The target is a glutathione-specific gamma-glutamylcyclotransferase, a glutathione-degrading enzyme from flowering plants (Mesangiospermae).

Target sequence: MVLWVFGYGSLVWNPGFHFDEKVIGFIKDYRRVFDLACIDHRGTPENPARTCTLEAKKGSVCWGAAYCVKGGSEKERAAIQYLERRECEYDRKASVDFYEEGNLEPVMTSVLVFISTPDKVANRYYLGPAPLEEMARQIATATGPCGNNRDYLFSMEKAMFDIGHEDDYVIRLANEVRKVLSRLKDRRTVTSHVAMIDKLPLRGLTPLLEATLVNSG

The site centres on a largely hydrophobic stretch of helices and loops from Lys185 to Ser216. It also takes in the region from Thr143 to Asp151 and a loop around the target's Pro45 and Glu46. The binder is a helical minibinder of 89 residues, so any higher residue number belongs to the target.

Starting binder: GFGGLPLTPDVIFALTLLFLIAEYYRREGNADFSQRALEAARNITEDDVEKLYDIAQAYVDASDTPDAERRAEAERQFYRNVEDFLRAR

This is the structural model for those sequences.
């Protein structure tokens, strides 16, 4: 009759499909992790992005947004097809209960959520956990056709702040990414800039400017 | 570098890249993109500096491959990213 979808990643700030209602709340026994590879939007096969999926964790809550699609099976199918294309790295659809703050009972049941199987053997897109500093370096530097990984994470941090339910892990990871970005900026030199410009596909033009940068520095 | 920014190595890099971009599009006959690059240089912000660095770094990373087809795609993406940056001005 009515489709409900739970968003916990980019769906929180950028659903991208037609919906009739949006409700802020949480699901139980899952936590947000950045263990999923993105190799074609926010990263590349050689430098994959880390994007959000869920990890089963008894006692945890994961805040996000539930989106309602009304108007019959055709509209519901269109929304699911859009989400399947958008969430192609998420190989599993699960059904969850959705709660609002202050309520002991779920306000909705059978809410659809996209999850990636947490098994490197069964799921080529599953990177799994890594030390926080390593994850931060990956997120700080991964870039793809649709943008960079760090802006994905910073958008999530802002989205969770805006709905009033900040995620401590997102904050910790974002802070580590900011530290990495600061260190990378401290290492920028005239020599490294000359080398970078020399590699750009503006060939015919780079030799003159290469000399200018060296002489200016 | 005027836009109120000091001429740090990062600002000089961004200005250099913008002047290269302006000259590239001038030679290609695209006066609009050439002029937008020059305007960005005249009014450069710290955000512009970081975006330009990111565009350059993304190309360098993506083009570091033996796969010629991936290198060609990296080049096309570089120009798409540059043009998106210029259109936002």
């Amino acid at each position: 009759m009515v489709l409900w979808v739970f968003g916990y990643g980019s769906l929180v700030w950028n659903p991208g499909f037609h919906f009739d209602e949006k409700v802020i709340g949480f699901i139980k026994d899952y936590r947000r992790v950045f263990d999923l590879a993105c190799i074609d939007h926010r990263g590349t096969p050689e430098n994959p992005a880390r994007t959000c999926t869920l990890e089963a964790k008894k006692g945890s809550v994961c805040w996000g947004a539930a989106y309602c699609v009304k108007g019959g099976s055709e509209k519901e199918r269109a929304a699911i097809q859009y989400l399947e294309r958008r969430e192609c790295e998420y190989d599993r659809k699960a059904s969850v209960d959705f709660y609002e703050e202050g309520n002991l009972e779920p306000v909705m049941t059978s809410v659809l959520v996209f999850i990636s199987t947490p098994d490197k053997v069964a799921n080529r897109y599953y990177l799994g956990p890594a030390p926080l500093e390593e994850m931060a370096r990956q997120i700080a530097t991964a870039t793809g056709p649709c943008g960079n990984n760090r802006d994905y994470l910073f958008s999530m941090e802002k989205a969770m702040f805006d709905i009033g339910h900040e995620d401590d892990y997102v904050i910790r990871l974002a802070n580590e990414v900011r530290k990495v970005l600061s260190r990378l900026k401290d290492r920028r030199t005239v020599t490294s800039h000359v080398a970078m410009i020399d590699k750009l596909p503006l060939r015919g033009l780079t030799p003159l400017l290469e000399a200018t940068l060296v002489n200016s520095g | 570098g005027f836009g109120g920014l000091p001429l740090t190595p990062d600002v000089i890099f961004a200005l250099t890249l913008l002047f290269l971009i302006a000259e590239y599009y001038r030679r290609e006959g695209n006066a609009d993109f050439s002029q937008r690059a020059l305007e960005a240089a005249r009014n450069i912000t710290e955000d512009d500096v970081e975006k330009l660095y990111d565009i350059a770094q993304a190309y360098v990373d993506a083009s570091d491959t033996p796969d010629a087809e991936r290198r060609a795609e990296a080049e096309r993406q570089f120009y798409r990213n540059v043009e998106d940056f210029l259109r936002a001005r």

Every structure and binding outcome here is computed, not measured. Each candidate is made from the baseline, the best design so far, and compared with it.

R27Q + I44L leaves predicted affinity about the same, so the baseline stays. Binder Arg27, in helix 1, rests against Leu205, which the shorter glutamine only grazes, while binder loop position 44 has no lasting target contact either way. The packing at 27 seems dispensable here.

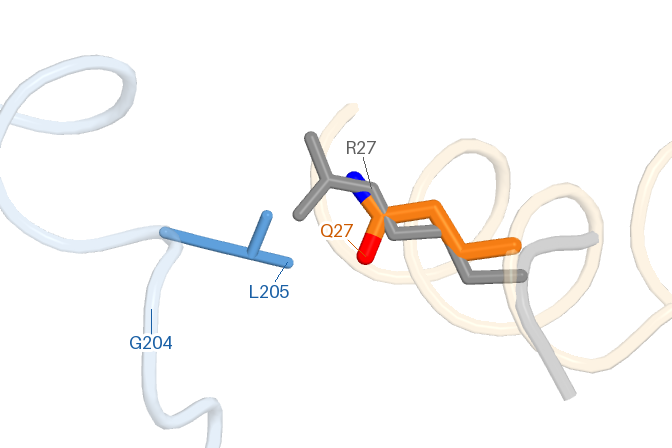
R27Q beside target Gly204 and Leu205, with the old side chain gray, the new one orange and target residues blue. Throughout, dashed lines are the polar contacts of just the one model drawn; the text goes by what most predictions agree on, which may be fewer bonds.

T8D + Y79F makes no appreciable difference to predicted affinity and is not kept. Binder position 8 stays off the interface. In helix 4, Phe79 gives up tyrosine's hydrogen bond to the Pro201 backbone but lies against Pro201 and Leu202, suggesting that the ring matters more than the hydroxyl.

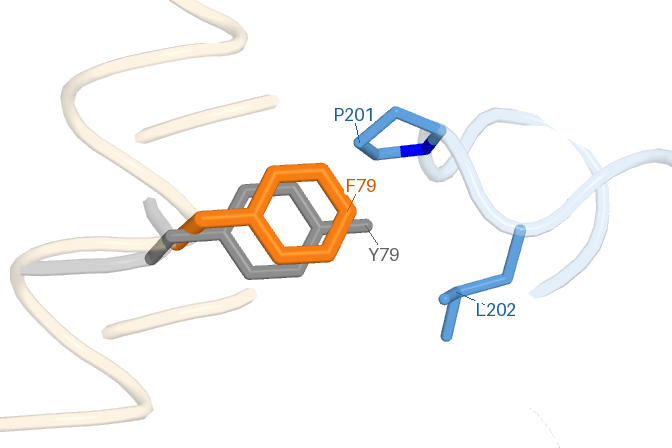
Y79F with target Pro201 and Leu202.

I12F + D61N gives a predicted gain and becomes the baseline. In helix 1, Ile12 hardly reaches Leu213, whereas the larger Phe12 meets both Val190 and Leu213. In helix 3, Asn61 replaces aspartate's glancing contacts with a hydrogen bond to the Thr141 backbone. Either the added hydrophobic packing or the new bond could be responsible.

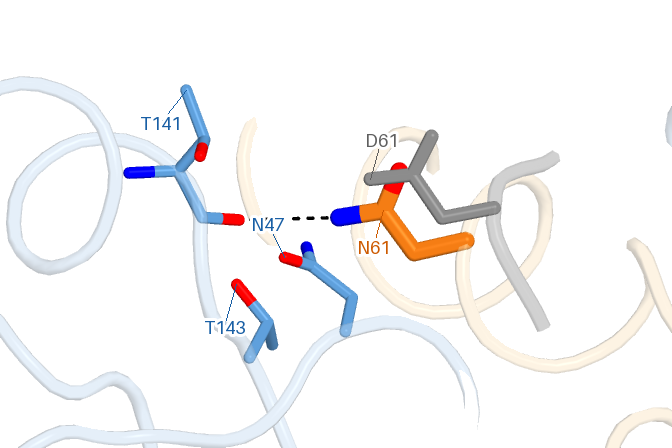
D61N with target Asn47, Thr141 and Thr143.

With D10E + A56K, predicted affinity decreases sharply, and the binder can no longer be placed reliably. In the baseline, binder Asp10 forms a salt bridge with Arg188 and a hydrogen bond with His193, while binder Ala56 sits against Met196 and Leu200. A longer acid may misalign those bonds, or lysine's charge may suit the nonpolar patch poorly.

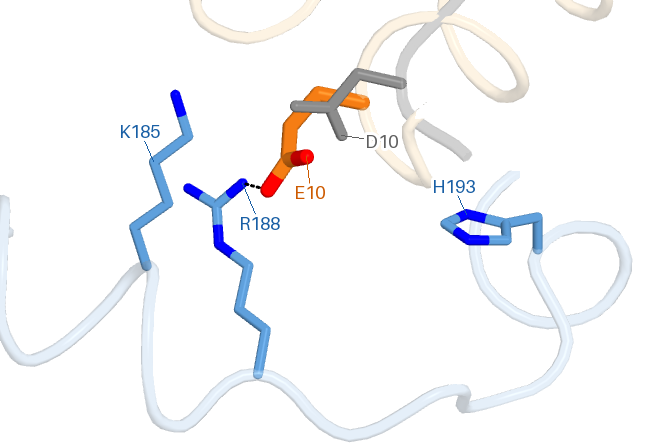
D10E with target Lys185, Arg188 and His193.

I21V + N61L brings a predicted loss. Leucine at binder position 61 cannot make asparagine's hydrogen bond to Thr141 and only brushes target Asn47, a plausible cause. Binder position 21 has no stable target contact before or after. Elsewhere, binder Leu17 and Arg70 lose their packing against target Leu200 and Pro45, respectively.

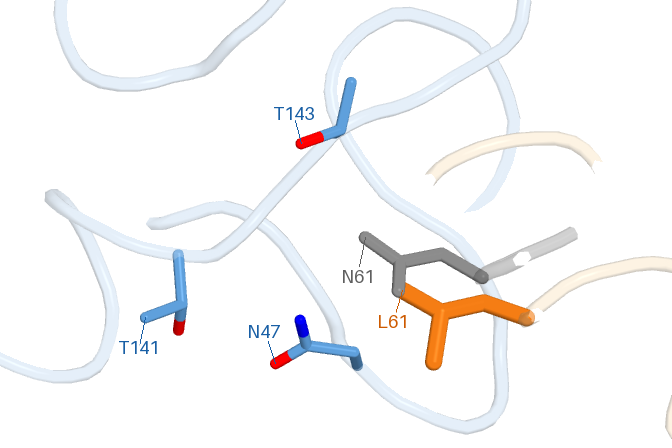
N61L with target Asn47, Thr141 and Thr143.

Predicted affinity decreases with Q57W + Y79V. Binder Trp57 meets Met196 more fully than glutamine does, but Val79 loses tyrosine's hydrogen bond and its packing against Pro201 and Leu202. Binder Leu17 also leaves Leu200. The added contact apparently does not make up for these losses.

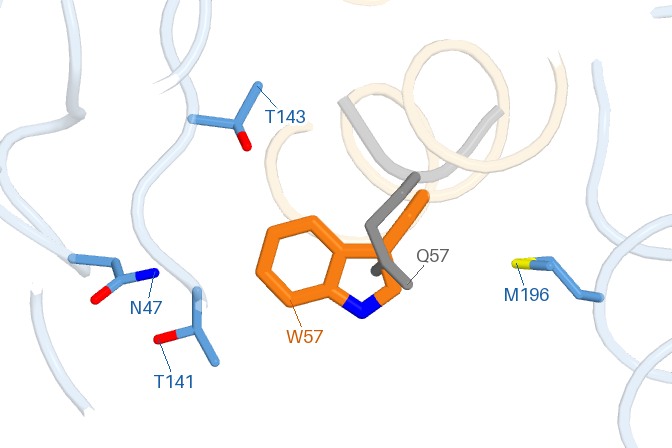
Q57W with target Asn47, Thr141, Thr143 and Met196.

F13N + F78H produces a large predicted loss, with no dependable model of the complex. Binder Phe13 normally lies against His193, Met196 and Ile197, and binder Phe78 against Leu200, Pro201 and Leu202. Both replacements are more polar and probably match these mostly hydrophobic surfaces badly, though their effects cannot be separated.

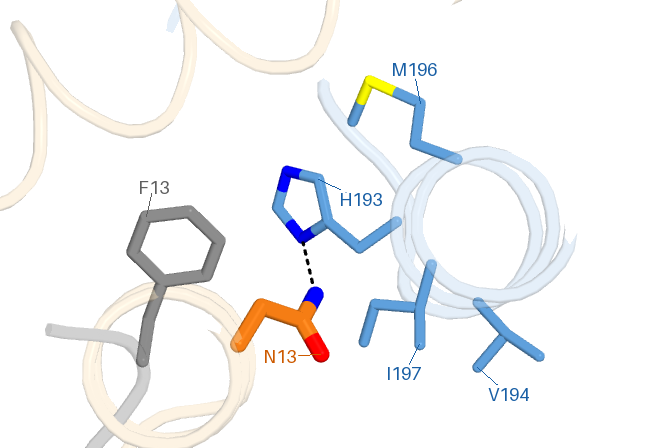
F13N with target His193, Val194, Met196 and Ile197.

For D10L + F78L the predicted loss is also large, and the binder's position becomes uncertain. Leucine cannot reproduce the polar bonds from binder Asp10 to Arg188 and His193. At binder position 78 it stays hydrophobic but lacks the broad ring that spans Leu200 to Leu202. Either deficit could matter.

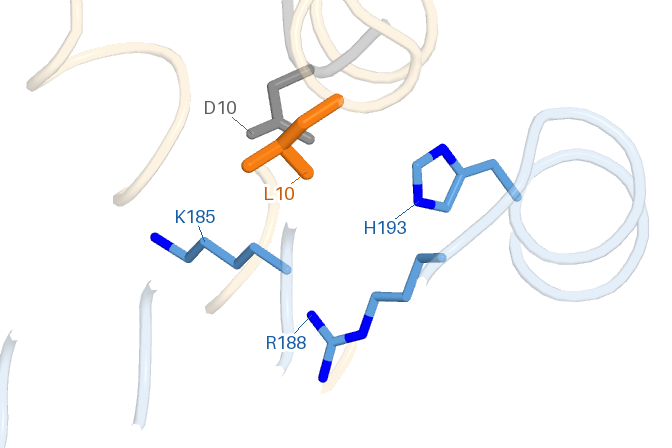
D10L with target Lys185, Arg188 and His193.

Q77W + Y79G decreases predicted affinity. Binder Trp77 lies against Pro145 as glutamine does, while Gly79 has no side chain to offer Pro201 and Leu202. The missing ring is the likelier cause, and glycine may also loosen helix 4.

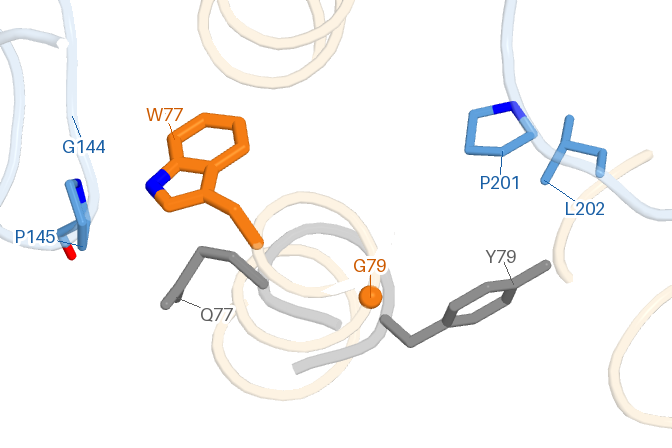
Q77W + Y79G with target Gly144, Pro145, Pro201 and Leu202.

The candidate I21E + T65L shows a predicted loss. Binder Glu21 gains a salt bridge to Arg203, but replacing Thr65 in a binder loop removes a hydrogen bond to target Glu46, and binder Leu17 parts from Leu200. A new charge pair evidently does not guarantee a net benefit.

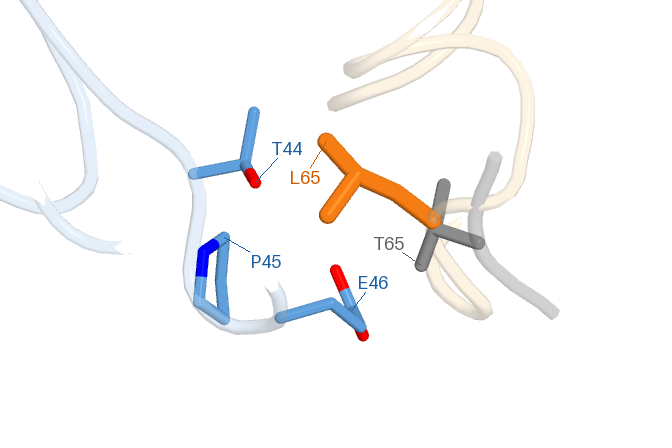
T65L with target Thr44, Pro45 and Glu46.

With A56N + A58G, predicted affinity increases, and both helix 3 changes join the baseline. Asn56 keeps alanine's contacts with Met196 and Leu200, and its amide adds a hydrogen bond to the Met196 backbone. Gly58 retains only a light touch on Thr143 and its neighbours. In helix 1, Phe12 reaches Ser216, Glu23 meets Leu208 and Arg27 bonds to the Gly204 backbone, while Thr16 leaves Leu209 and Leu17 leaves Leu200. The gain may reflect the new bond at 56, this wider resettling, or both.

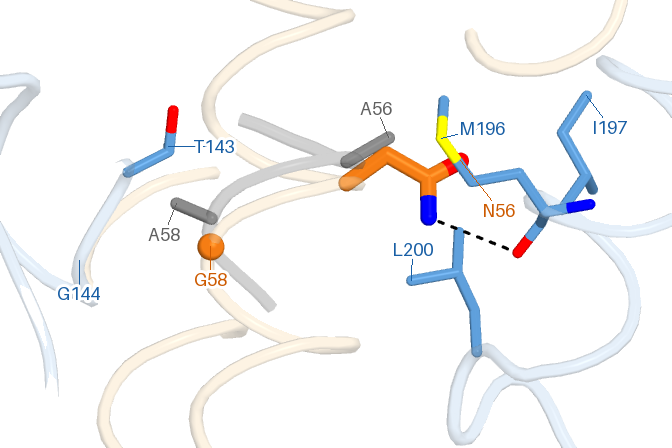
A56N + A58G with target Thr143, Gly144, Met196, Ile197 and Leu200.

F78M + Y79K causes a large predicted loss and leaves no trustworthy binding arrangement. The two neighbouring binder rings that cover Leu200 to Leu202 give way to flexible chains, one of them charged. This target loop seems to prefer aromatic partners.

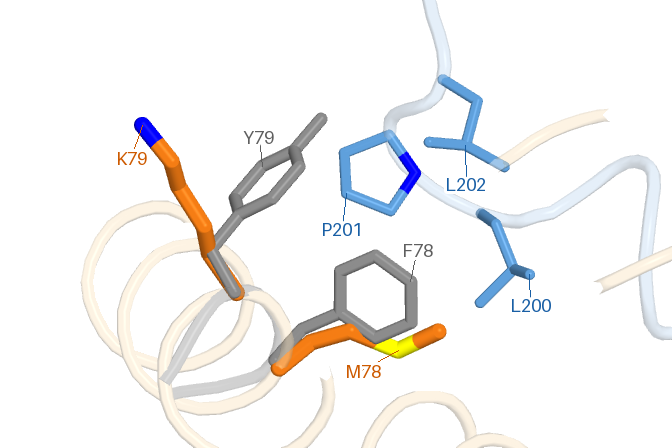
F78M + Y79K laid onto the earlier design's pose, with target Leu200, Pro201 and Leu202.

Predicted affinity decreases steeply for N56W + Y59D, whose contacts cannot be modelled with confidence. Tryptophan may be too bulky for the place binder Asn56 occupies beside Met196. Aspartate puts a charge where binder Tyr59 covers the nonpolar Leu200 and Pro201, which is probably costly too.

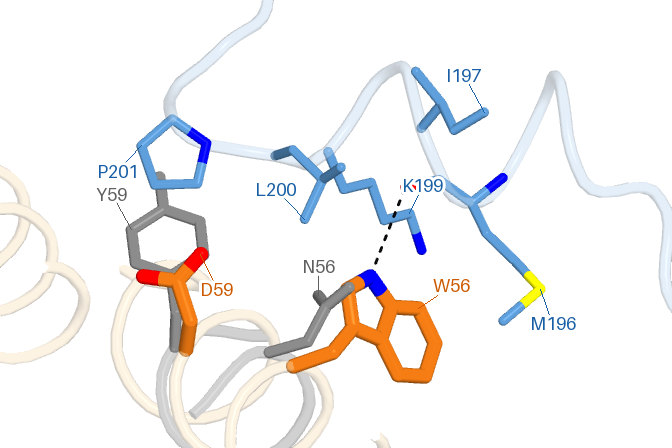
N56W + Y59D with target Met196, Ile197, Lys199, Leu200 and Pro201.

P9F + R70A gives a large predicted loss, with the binder's placement unresolved. In the baseline, binder Pro9 fits against Thr189 and Val190, while binder Arg70 lies on target Pro45 and forms a salt bridge with target Glu46. Crowding at the first spot or losing the charge pair at the second could explain it.

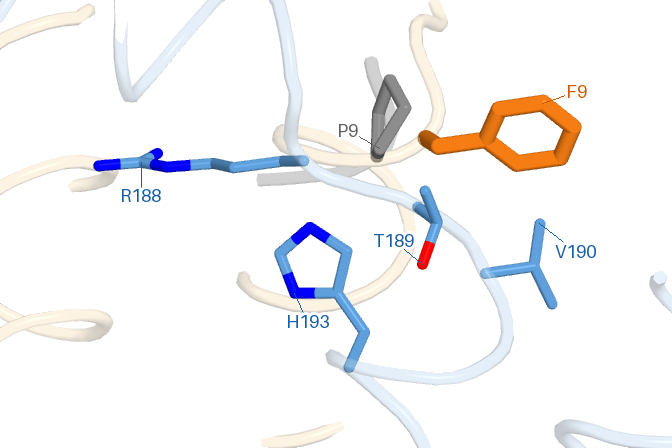
P9F with target Arg188, Thr189, Val190 and His193.

E75A + Y79N greatly decreases predicted affinity. Binder Ala75 still touches Pro201, but binder Asn79 keeps none of tyrosine's contacts. The binder also loses the Asn56 bond to Met196 and the packing of Gln77 against Cys146 and Phe78 against Leu202. The ring at 79 may help seat the surrounding interface, although E75A could contribute.

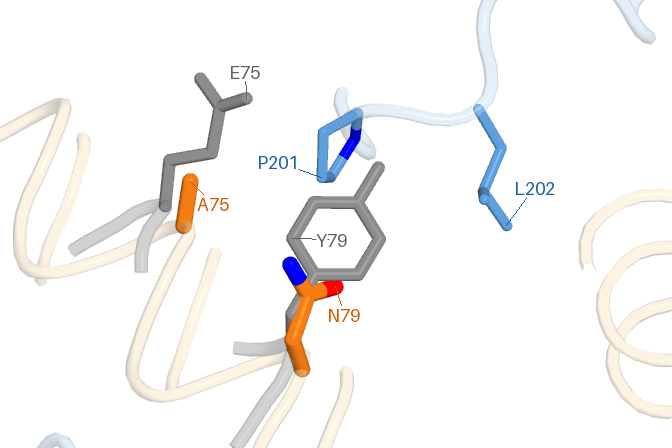
E75A + Y79N with target Pro201 and Leu202.

A14G + D84E yields a predicted gain and is carried forward as the baseline. Neither position, in binder helices 1 and 4 respectively, touches the target consistently before or after, so the contacts do not explain this result.

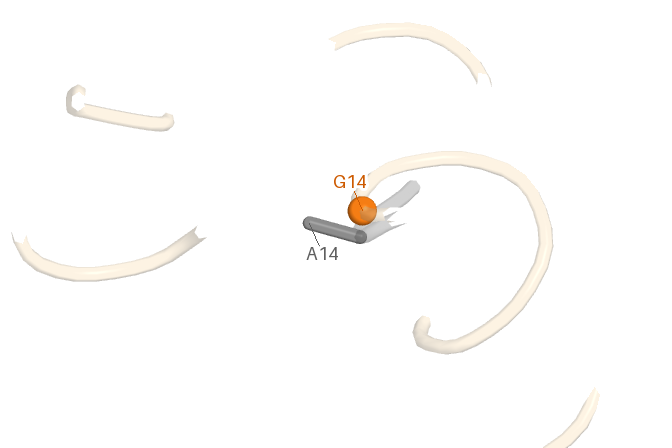
A14G, with no target residue near enough to be drawn.

E50R + Q77M leads to a large predicted loss. Binder Glu50, in helix 3, forms salt bridges with Lys185 and Arg188, and arginine loses both. Binder Met77 keeps glutamine's contact with Pro145 but not with Cys146. Reversing the charge opposite two basic residues is the more probable cause.

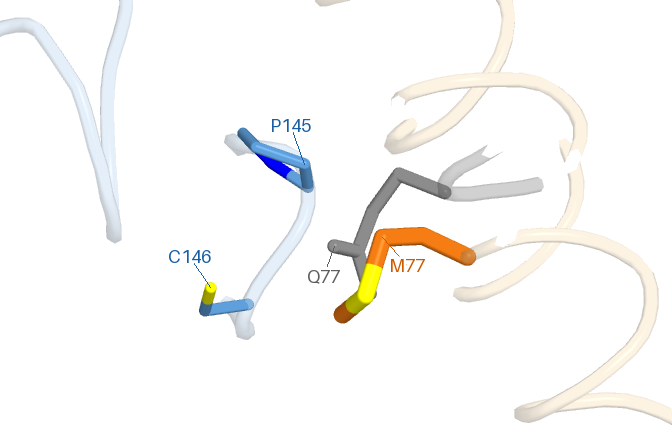
Q77M with target Pro145 and Cys146.

With E23G + D54G, predicted affinity decreases sharply. Binder Gly23 loses the contact with Leu208. Binder Gly54 loses aspartate's hydrogen bond to Asn148 and salt bridge to Arg150, and both glycines may weaken their helices. Removing a like charge near Asp151 and gaining contact between binder Pro9 and Val190 apparently do not compensate.

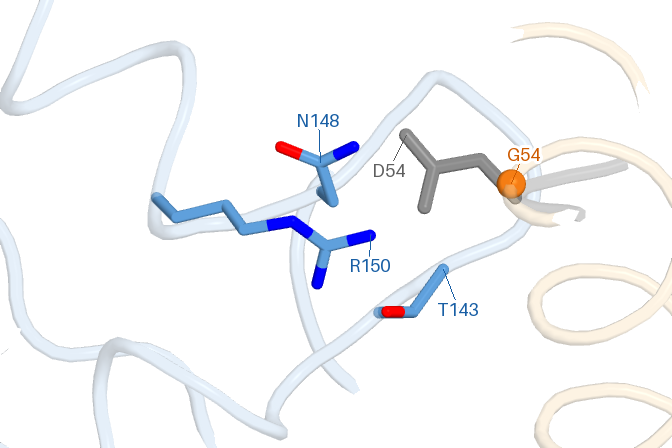
D54G with target Thr143, Asn148 and Arg150.

The best design overall carries I12F + A14G + A56N + A58G + D61N + D84E. It shows a large predicted gain over the start, and its interface is modelled with confidence.

Final binder: GFGGLPLTPDVFFGLTLLFLIAEYYRREGNADFSQRALEAARNITEDDVEKLYDINQGYVNASDTPDAERRAEAERQFYRNVEEFLRAR

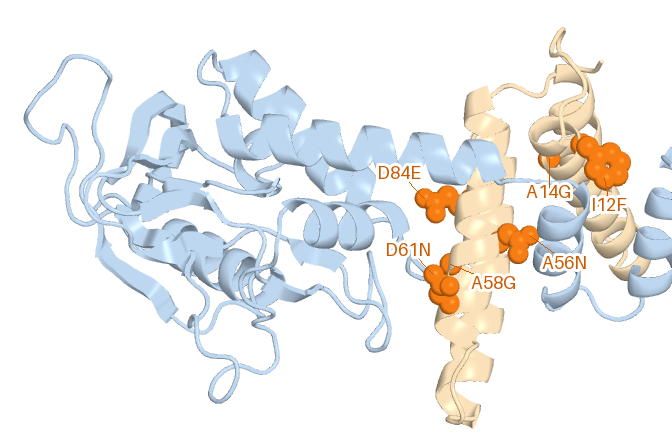
The whole final complex, with the target pale blue, the binder pale orange and side chains that differ from the start as orange spheres.

The predictions favor a binder that covers the target's hydrophobic stretch with aromatic side chains: Phe12 at Val190 and Leu213, Phe13 at His193 and Ile197, and Tyr59, Phe78 and Tyr79 around Leu200 to Leu202, with phenylalanine tolerated at 79. Around this core they favor complementary charges, with binder Asp10 and Glu50 facing the Lys185 and Arg188 patch, Asp54 facing Arg150, and Arg70 facing target Glu46. Asparagine appears to suit binder positions 56 and 61, where it bonds to the target backbone, at Met196 and Thr143 in the final model.

They disfavor small or polar replacements for the rings, removal or reversal of the paired charges, and bulky residues at binder positions 9 and 56. Because every candidate combines two changes, each preference at a single position remains an inference.